# Side-chain swaps in a minibinder against a TFIIS central domain-containing protein

The target was a TFIIS central domain-containing protein from *Plectus sambesii*.

Target sequence: EVGLPRTDSIASNMSDVSQDGSSSRKASPPTPTVRQTAIPPRPLEGDEVRVKCAKMLVDALKCGDMPDGTLDPEDLAARIEEKLFDSHRGTTDKYKASLRSRVFNLRDKKNPALRENVLTGVVAPERFAVMTT

Starting binder: SEEETRRRLERRVELLQGADDWDELFERPETRRAIYEMYRDLRTNPVYFRLFRERMGFSEENLDFFVEMLEEAIQSYRAKLAASGESPAALQ

Modelled complex:
Amino acid sequence: EVGLPRTDSIASNMSDVSQDGSSSRKASPPTPTVRQTAIPPRPLEGDEVRVKCAKMLVDALKCGDMPDGTLDPEDLAARIEEKLFDSHRGTTDKYKASLRSRVFNLRDKKNPALRENVLTGVVAPERFAVMTT
Amino acid sequence: SEEETRRRLERRVELLQGADDWDELFERPETRRAIYEMYRDLRTNPVYFRLFRERMGFSEENLDFFVEMLEEAIQSYRAKLAASGESPAALQ
Repeated sequence: EVGLPRTDSIASNMSDVSQDGSSSRKASPPTPTVRQTAIPPRPLEGDEVRVKCAKMLVDALKCGDMPDGTLDPEDLAARIEEKLFDSHRGTTDKYKASLRSRVFNLRDKKNPALRENVLTGVVAPERFAVMTT
Repeated sequence: SEEETRRRLERRVELLQGADDWDELFERPETRRAIYEMYRDLRTNPVYFRLFRERMGFSEENLDFFVEMLEEAIQSYRAKLAASGESPAALQ
């Protein structure tokens, strides 16, 4: 199988077509417009990716209680994202791999202090973006 | 059941947290499997999708994008394996 479901198969729009198949319905019909095939479509680059990644970081920073002295999460997320973008030279695979890690680690129940330290500035967002554990 | 789905979700999230980047997680078989299964469940199981949004604090739009990024990462990893020689992992 072209296990890259980049394509919404010819049958992706079956919800409506099944109506008239004389057929006997079962055999049906109709075919929806073919969407993309197994070829991997790629809108995952550029400014749109950056905006969406910054939004995911905002969600991660705001996923729990906001301690006293919290800085602006949107500003913090933008600074994290910018550092990731600059450090990895664009929206590269490494940028994305590092971003996924940050999004998950801000929600780590075993280390709640990480999120709190970024929110309060104890860990600068630029440092958080490139920290190793 | 929804309880089983939540336990499965939580186990995978715990396996995947703490990494410096996800390239590390793709290299280890246990965490790589967790990534694949999480991706599959996010794409195919509406209860899992909802529970994941709630647990991780994603808006629906942001989780949809996260799933797109995850699909791209999986494809990239598989392409890397295929290019590393006679595709030993894919062929084996």

All structures and outcomes here came from computer prediction, and none was measured by experiment.

## Round 1: R55K and E71A

Swapping in R55K and E71A left predicted binding essentially unchanged, so the starting binder remained the working design. Binder R55 had lain against the target's K109, positive beside positive, and lysine kept that charge while making little contact. Position 71 went from no steady contact to merely grazing target I39.

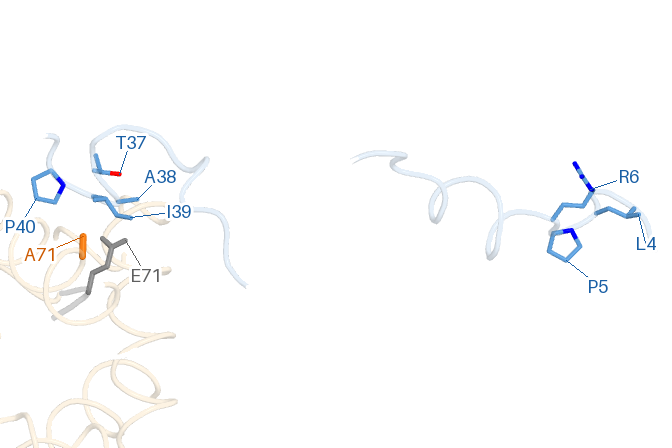
E71A is shown near target I39, with the old side chain in gray, the new one in orange and target residues in blue. Throughout, dashed lines are the polar contacts of just the one model drawn; the description keeps to bonds found in a majority of the models.

## Round 2: D20L, F65Y and E72V

The combination of D20L, F65Y and E72V was expected to reduce affinity and was dropped. Leucine at loop position 20 packed more widely, reaching target F128 and M131, but lacked aspartate's hydrogen bonds to T133. Y65 lost touch with target V49, and V72 gave up the salt bridge to target K96. The added packing apparently could not offset these losses.

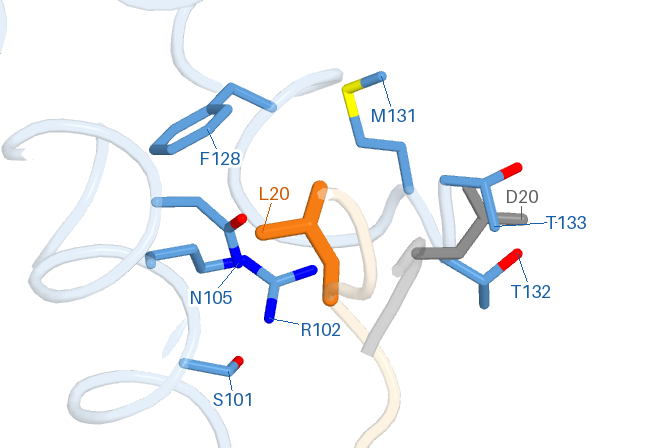
D20L is shown with target R102, F128, M131 and T133, the old binder laid onto the new pose.

## Round 3: M38F and F65M

With M38F and F65M, the design was a much poorer predicted binder and was discarded. Binder M38 had rested on the target's F104, whereas the stiffer phenylalanine found no steady partner. M65 no longer reached target V49. The binder also shifted and lost loop hydrogen bonds, so both hydrophobic patches may have suffered.

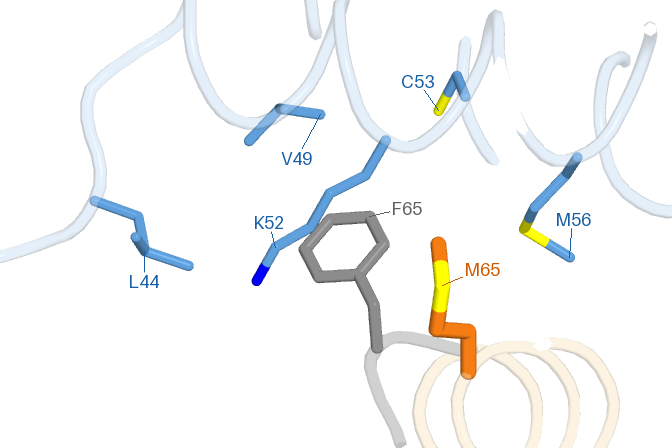
F65M is shown beside target V49, K52 and M56.

## Round 4: S59F and E72H

Binding was predicted to diminish with S59F and E72H, and neither was kept. F59 packed against the target's D59, an acidic partner that offers a greasy ring little. H72 lay along target R42, P43 and L44 instead of pairing with K96, and that lost salt bridge was a plausible cost.

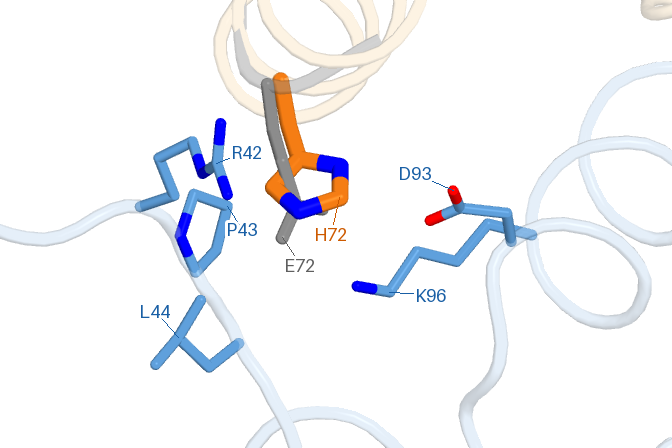
E72H is shown among target R42, P43, L44 and K96.

## Round 5: R55Y, S76H and R78E

Together, R55Y, S76H and R78E were expected to enhance affinity, and all three entered the working design. Tyrosine in helix 4 still packed on target K109, but without arginine's like charge. In helix 5, H76 hydrogen-bonded to target D93, which serine had scarcely reached. Position 78 had no steady contact before or after. Less repulsion and a new polar bond could each have helped, but their shares could not be separated.

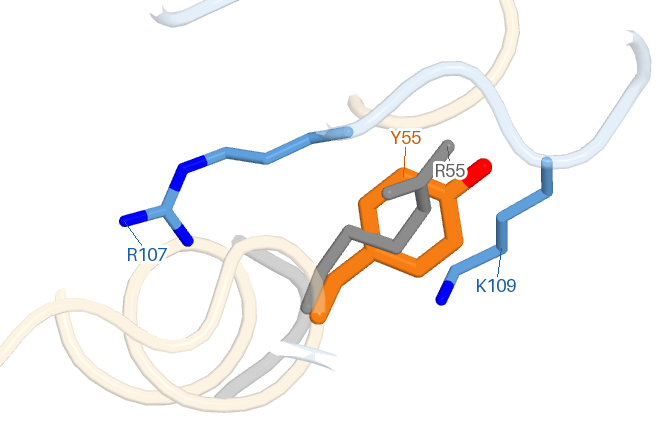
R55Y is shown beside target R107 and K109.

## Round 6: E72Q

On its own, E72Q was predicted to diminish binding sharply, so glutamate stayed. Glutamine is nearly the same size but neutral. The salt bridge to target K96 became an ordinary hydrogen bond, and packing on target L44 disappeared. This suggested that the negative charge mattered, consistent with the valine and histidine variants.

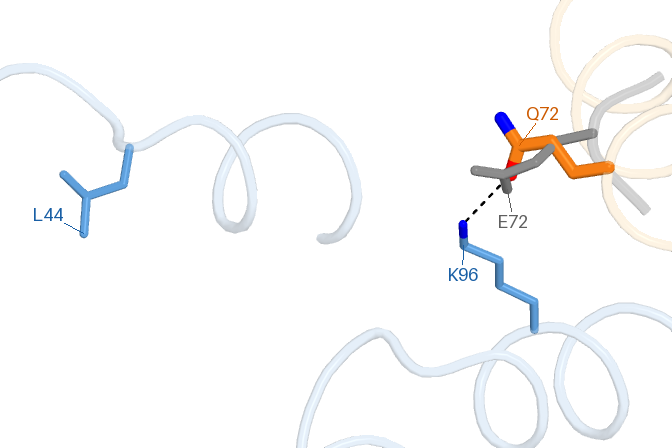
E72Q is shown with target L44 and K96.

## Round 7: G18Q and G57A

The pair G18Q and G57A made little difference to expected affinity and was not carried forward. Q18 lost glycine's backbone hydrogen bonds to target N105 and T133, while A57 gained one to target R107. Neighboring binder residues formed new backbone bonds to target R100, which perhaps compensated.

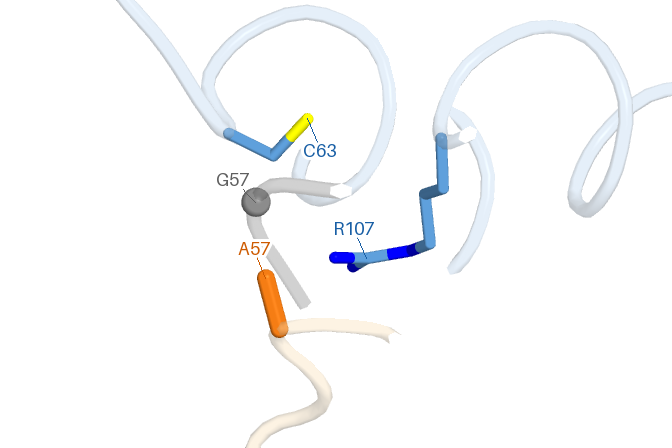
G57A is shown near target C63 and R107.

## Round 8: D20R and W22D

Introducing D20R and W22D gave a far poorer predicted binder, which was set aside. R20 lost aspartate's hydrogen bonds to target S101, R102 and T133. At the start of helix 2, W22 had spread across target A97, R100, S101 and F104. Aspartate there bonded to target S98 and R102, but probably could not replace the ring's broad packing.

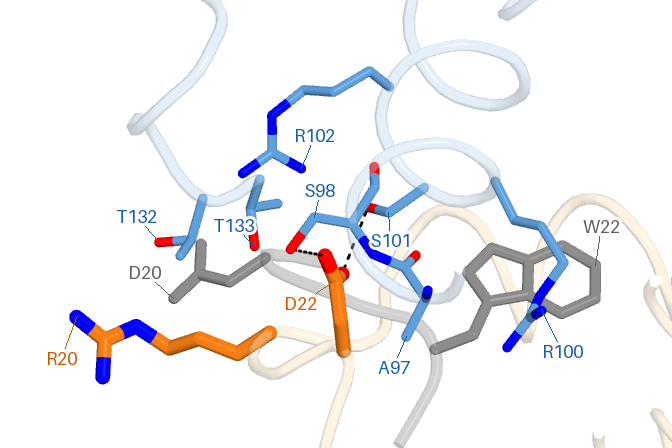
W22D and D20R are shown with target A97, S98, R100, S101, R102 and T133.

## Round 9: D21T

The single swap D21T was expected to reduce affinity and was rejected. Aspartate had formed a salt bridge with target K94 and packed on A97 and S98, while threonine only brushed A97 and R100. Binder G18 and A19 also lost their bonds to target N105, hinting that the branched side chain had unsettled the loop.

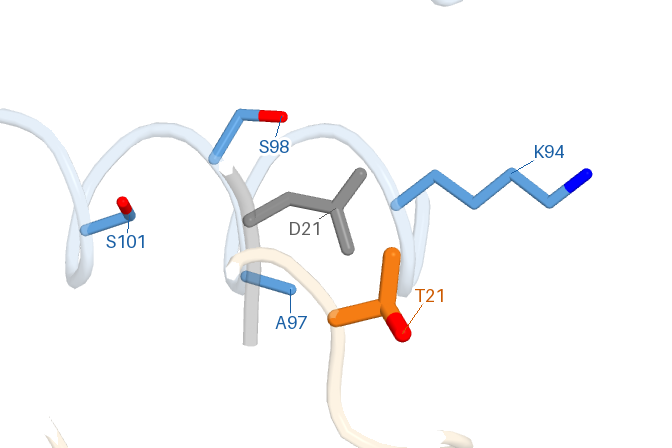
D21T is shown near target K94, A97, S98 and S101.

## Round 10: Q17G, G18H and W22I

Predicted binding diminished greatly with Q17G, G18H and W22I, leaving the working design as it was. Glycine removed the side chain that had hydrogen-bonded to the backbone of target F104 and R107. H18 made no steady contact, and I22 covered little of tryptophan's footprint. Since glutamine at 18 had been tolerated in round 7, the other two swaps seemed likelier causes.

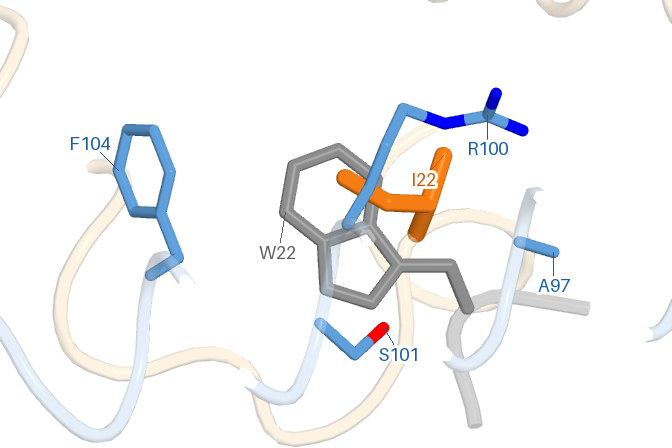
W22I is shown with target A97, R100, S101 and F104.

## Round 11: Y39F and Q75R

Y39F and Q75R were predicted to boost binding and were both adopted. Position 39 had no steady target contact as either residue. R75 reached the target's P41, where glutamine had found no partner, and binder E68 gained a salt bridge to target R42. Better engagement of this target loop may explain the gain, although an indirect effect of F39 remained possible.

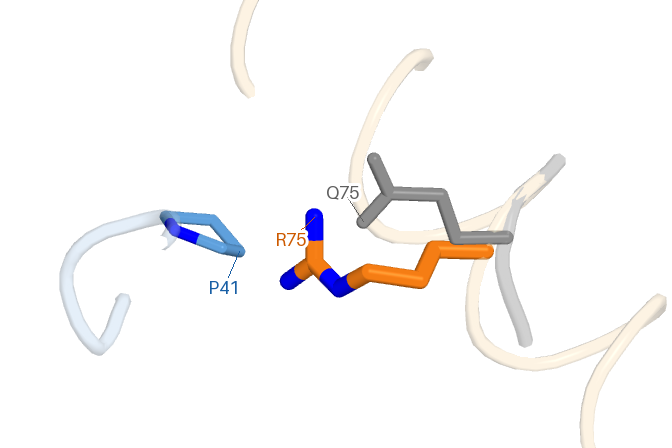
Q75R is shown beside target P41.

## Round 12: V13L, D23I and F52Y

A large reduction in affinity was expected from V13L, D23I and F52Y, so none was retained. Position 13 still packed on target F104, and position 52 still only grazed it. The clearest change was in helix 2, where I23 touched target K94 but could not form aspartate's salt bridge. Binder W22 also lost its backbone bond to target A97, though no swap could be blamed alone.

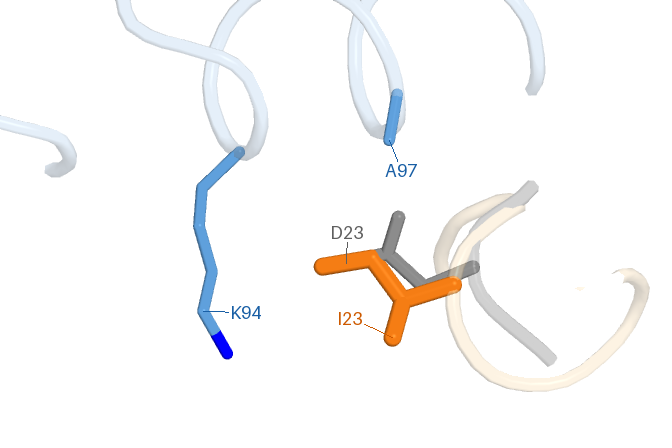
D23I is shown with target K94 and A97.

## Round 13: D21N

D21N produced a comparable predicted binder, and the working design kept aspartate. Asparagine lost the salt bridge to target K94 but stayed on A97 and gained a backbone bond to S101. Set beside D21T, this suggested that shape mattered more than charge here, since asparagine closely resembles aspartate.

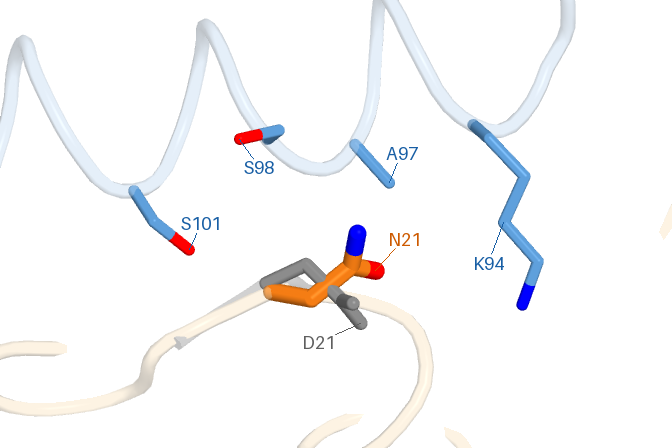
D21N is shown near target K94, A97, S98 and S101.

## Round 14: G18L, D23F and M56Q

The swaps G18L, D23F and M56Q were predicted to diminish binding severely and were abandoned. The original residues had supplied backbone bonds to target N105 and T133, a salt bridge to K94, and packing on F104 and R107, respectively. The variant could not be placed reliably on the target, so contacts could not show which change mattered.

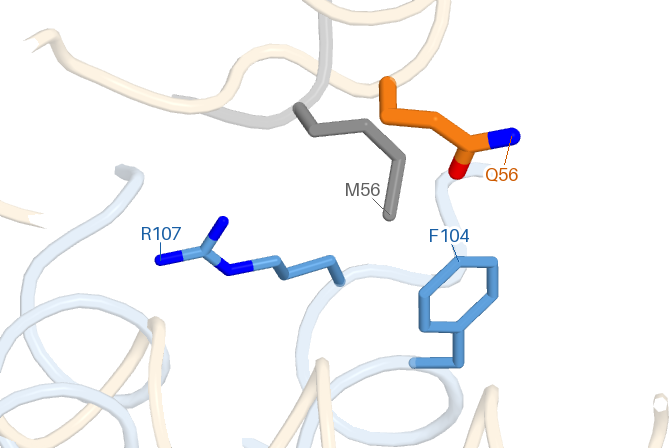
Binder M56Q is shown near target F104 and R107, the variant laid onto the earlier design's pose.

## Round 15: D20Q, F58Q and F65S

Carrying D20Q, F58Q and F65S, the design was a much poorer predicted binder and went no further. Q20 kept only a backbone bond to target R102. Binder F58 and F65 had both packed on the target's M56, but Q58 merely hydrogen-bonded to its backbone, and S65 touched only target K52. Stripping aromatic cover from this patch was probably costly.

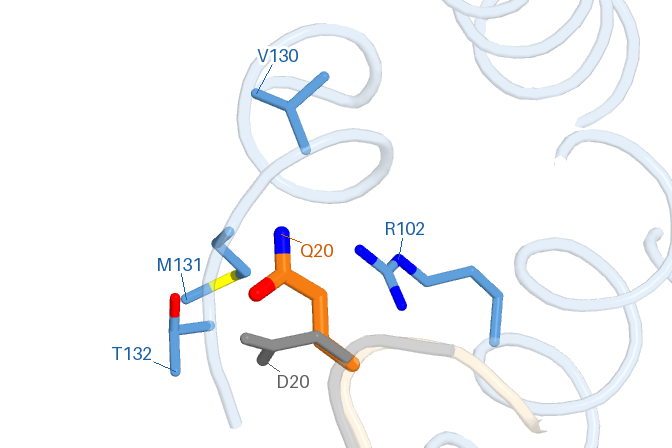
D20Q is shown with target R102, M131 and T132, the old binder laid onto the new pose.

## Round 16: N62T

N62T was expected to enhance affinity and joined the working design. Like asparagine, threonine in helix 5 packed on target M56 and hydrogen-bonded to D59, so its own contacts did not explain the gain. The binder shifted, however, bringing its F65 onto target C53 and its M69 onto target M56, which may have tightened the hydrophobic fit.

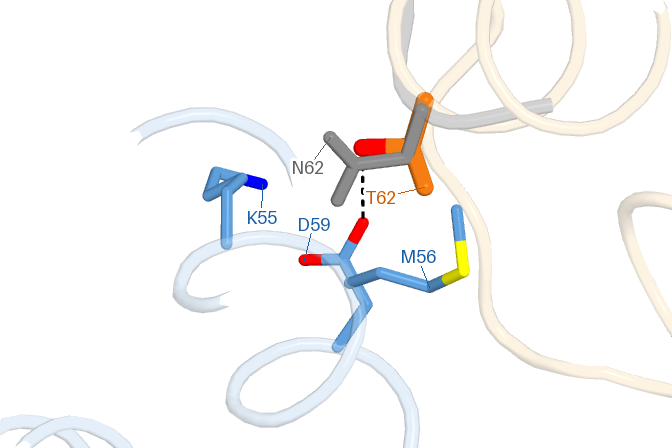
N62T is shown with target K55, M56 and D59, the old binder laid onto the new pose.

## The resulting design

The best design carried Y39F, R55Y, N62T, Q75R, S76H and R78E. It was a far better predicted binder than the start, with a confidently modelled interface.

Final binder: SEEETRRRLERRVELLQGADDWDELFERPETRRAIYEMFRDLRTNPVYFRLFREYMGFSEETLDFFVEMLEEAIRHYEAKLAASGESPAALQ

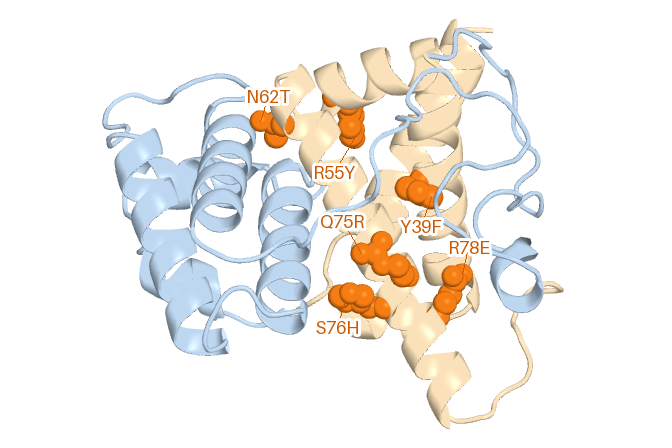
The final complex is shown with the target in pale blue, the binder in pale orange and the changed side chains as orange spheres.

## What this target wants from a binder

The predictions favored hydrophobic cover on two target patches. F104 was surrounded by binder V13, L16, W22, M38, M56 and F66, while the patch around target M56 took binder F58, F65, F66 and M69. Variants replacing W22 or F65 always fared worse, though each carried other swaps.

The binder loop from Q17 to D21 supplied hydrogen bonds, many through its backbone. The predictions favored keeping Q17 and D20, with aspartate or asparagine rather than threonine at 21. They also favored acids facing target lysines: most clearly E72 opposite K96 and, less certainly, D23 opposite K94.

Threonine was preferred to asparagine at binder position 62. Tyrosine at 55 beside target K109, histidine at 76 beside target D93 and arginine at 75 appeared in favorable combinations, though R75's contact with target P41 did not persist in the final model. Above all, the predictions argued against neutralizing E72, shrinking the buried aromatics or trading the loop's hydrogen bonds for bulk.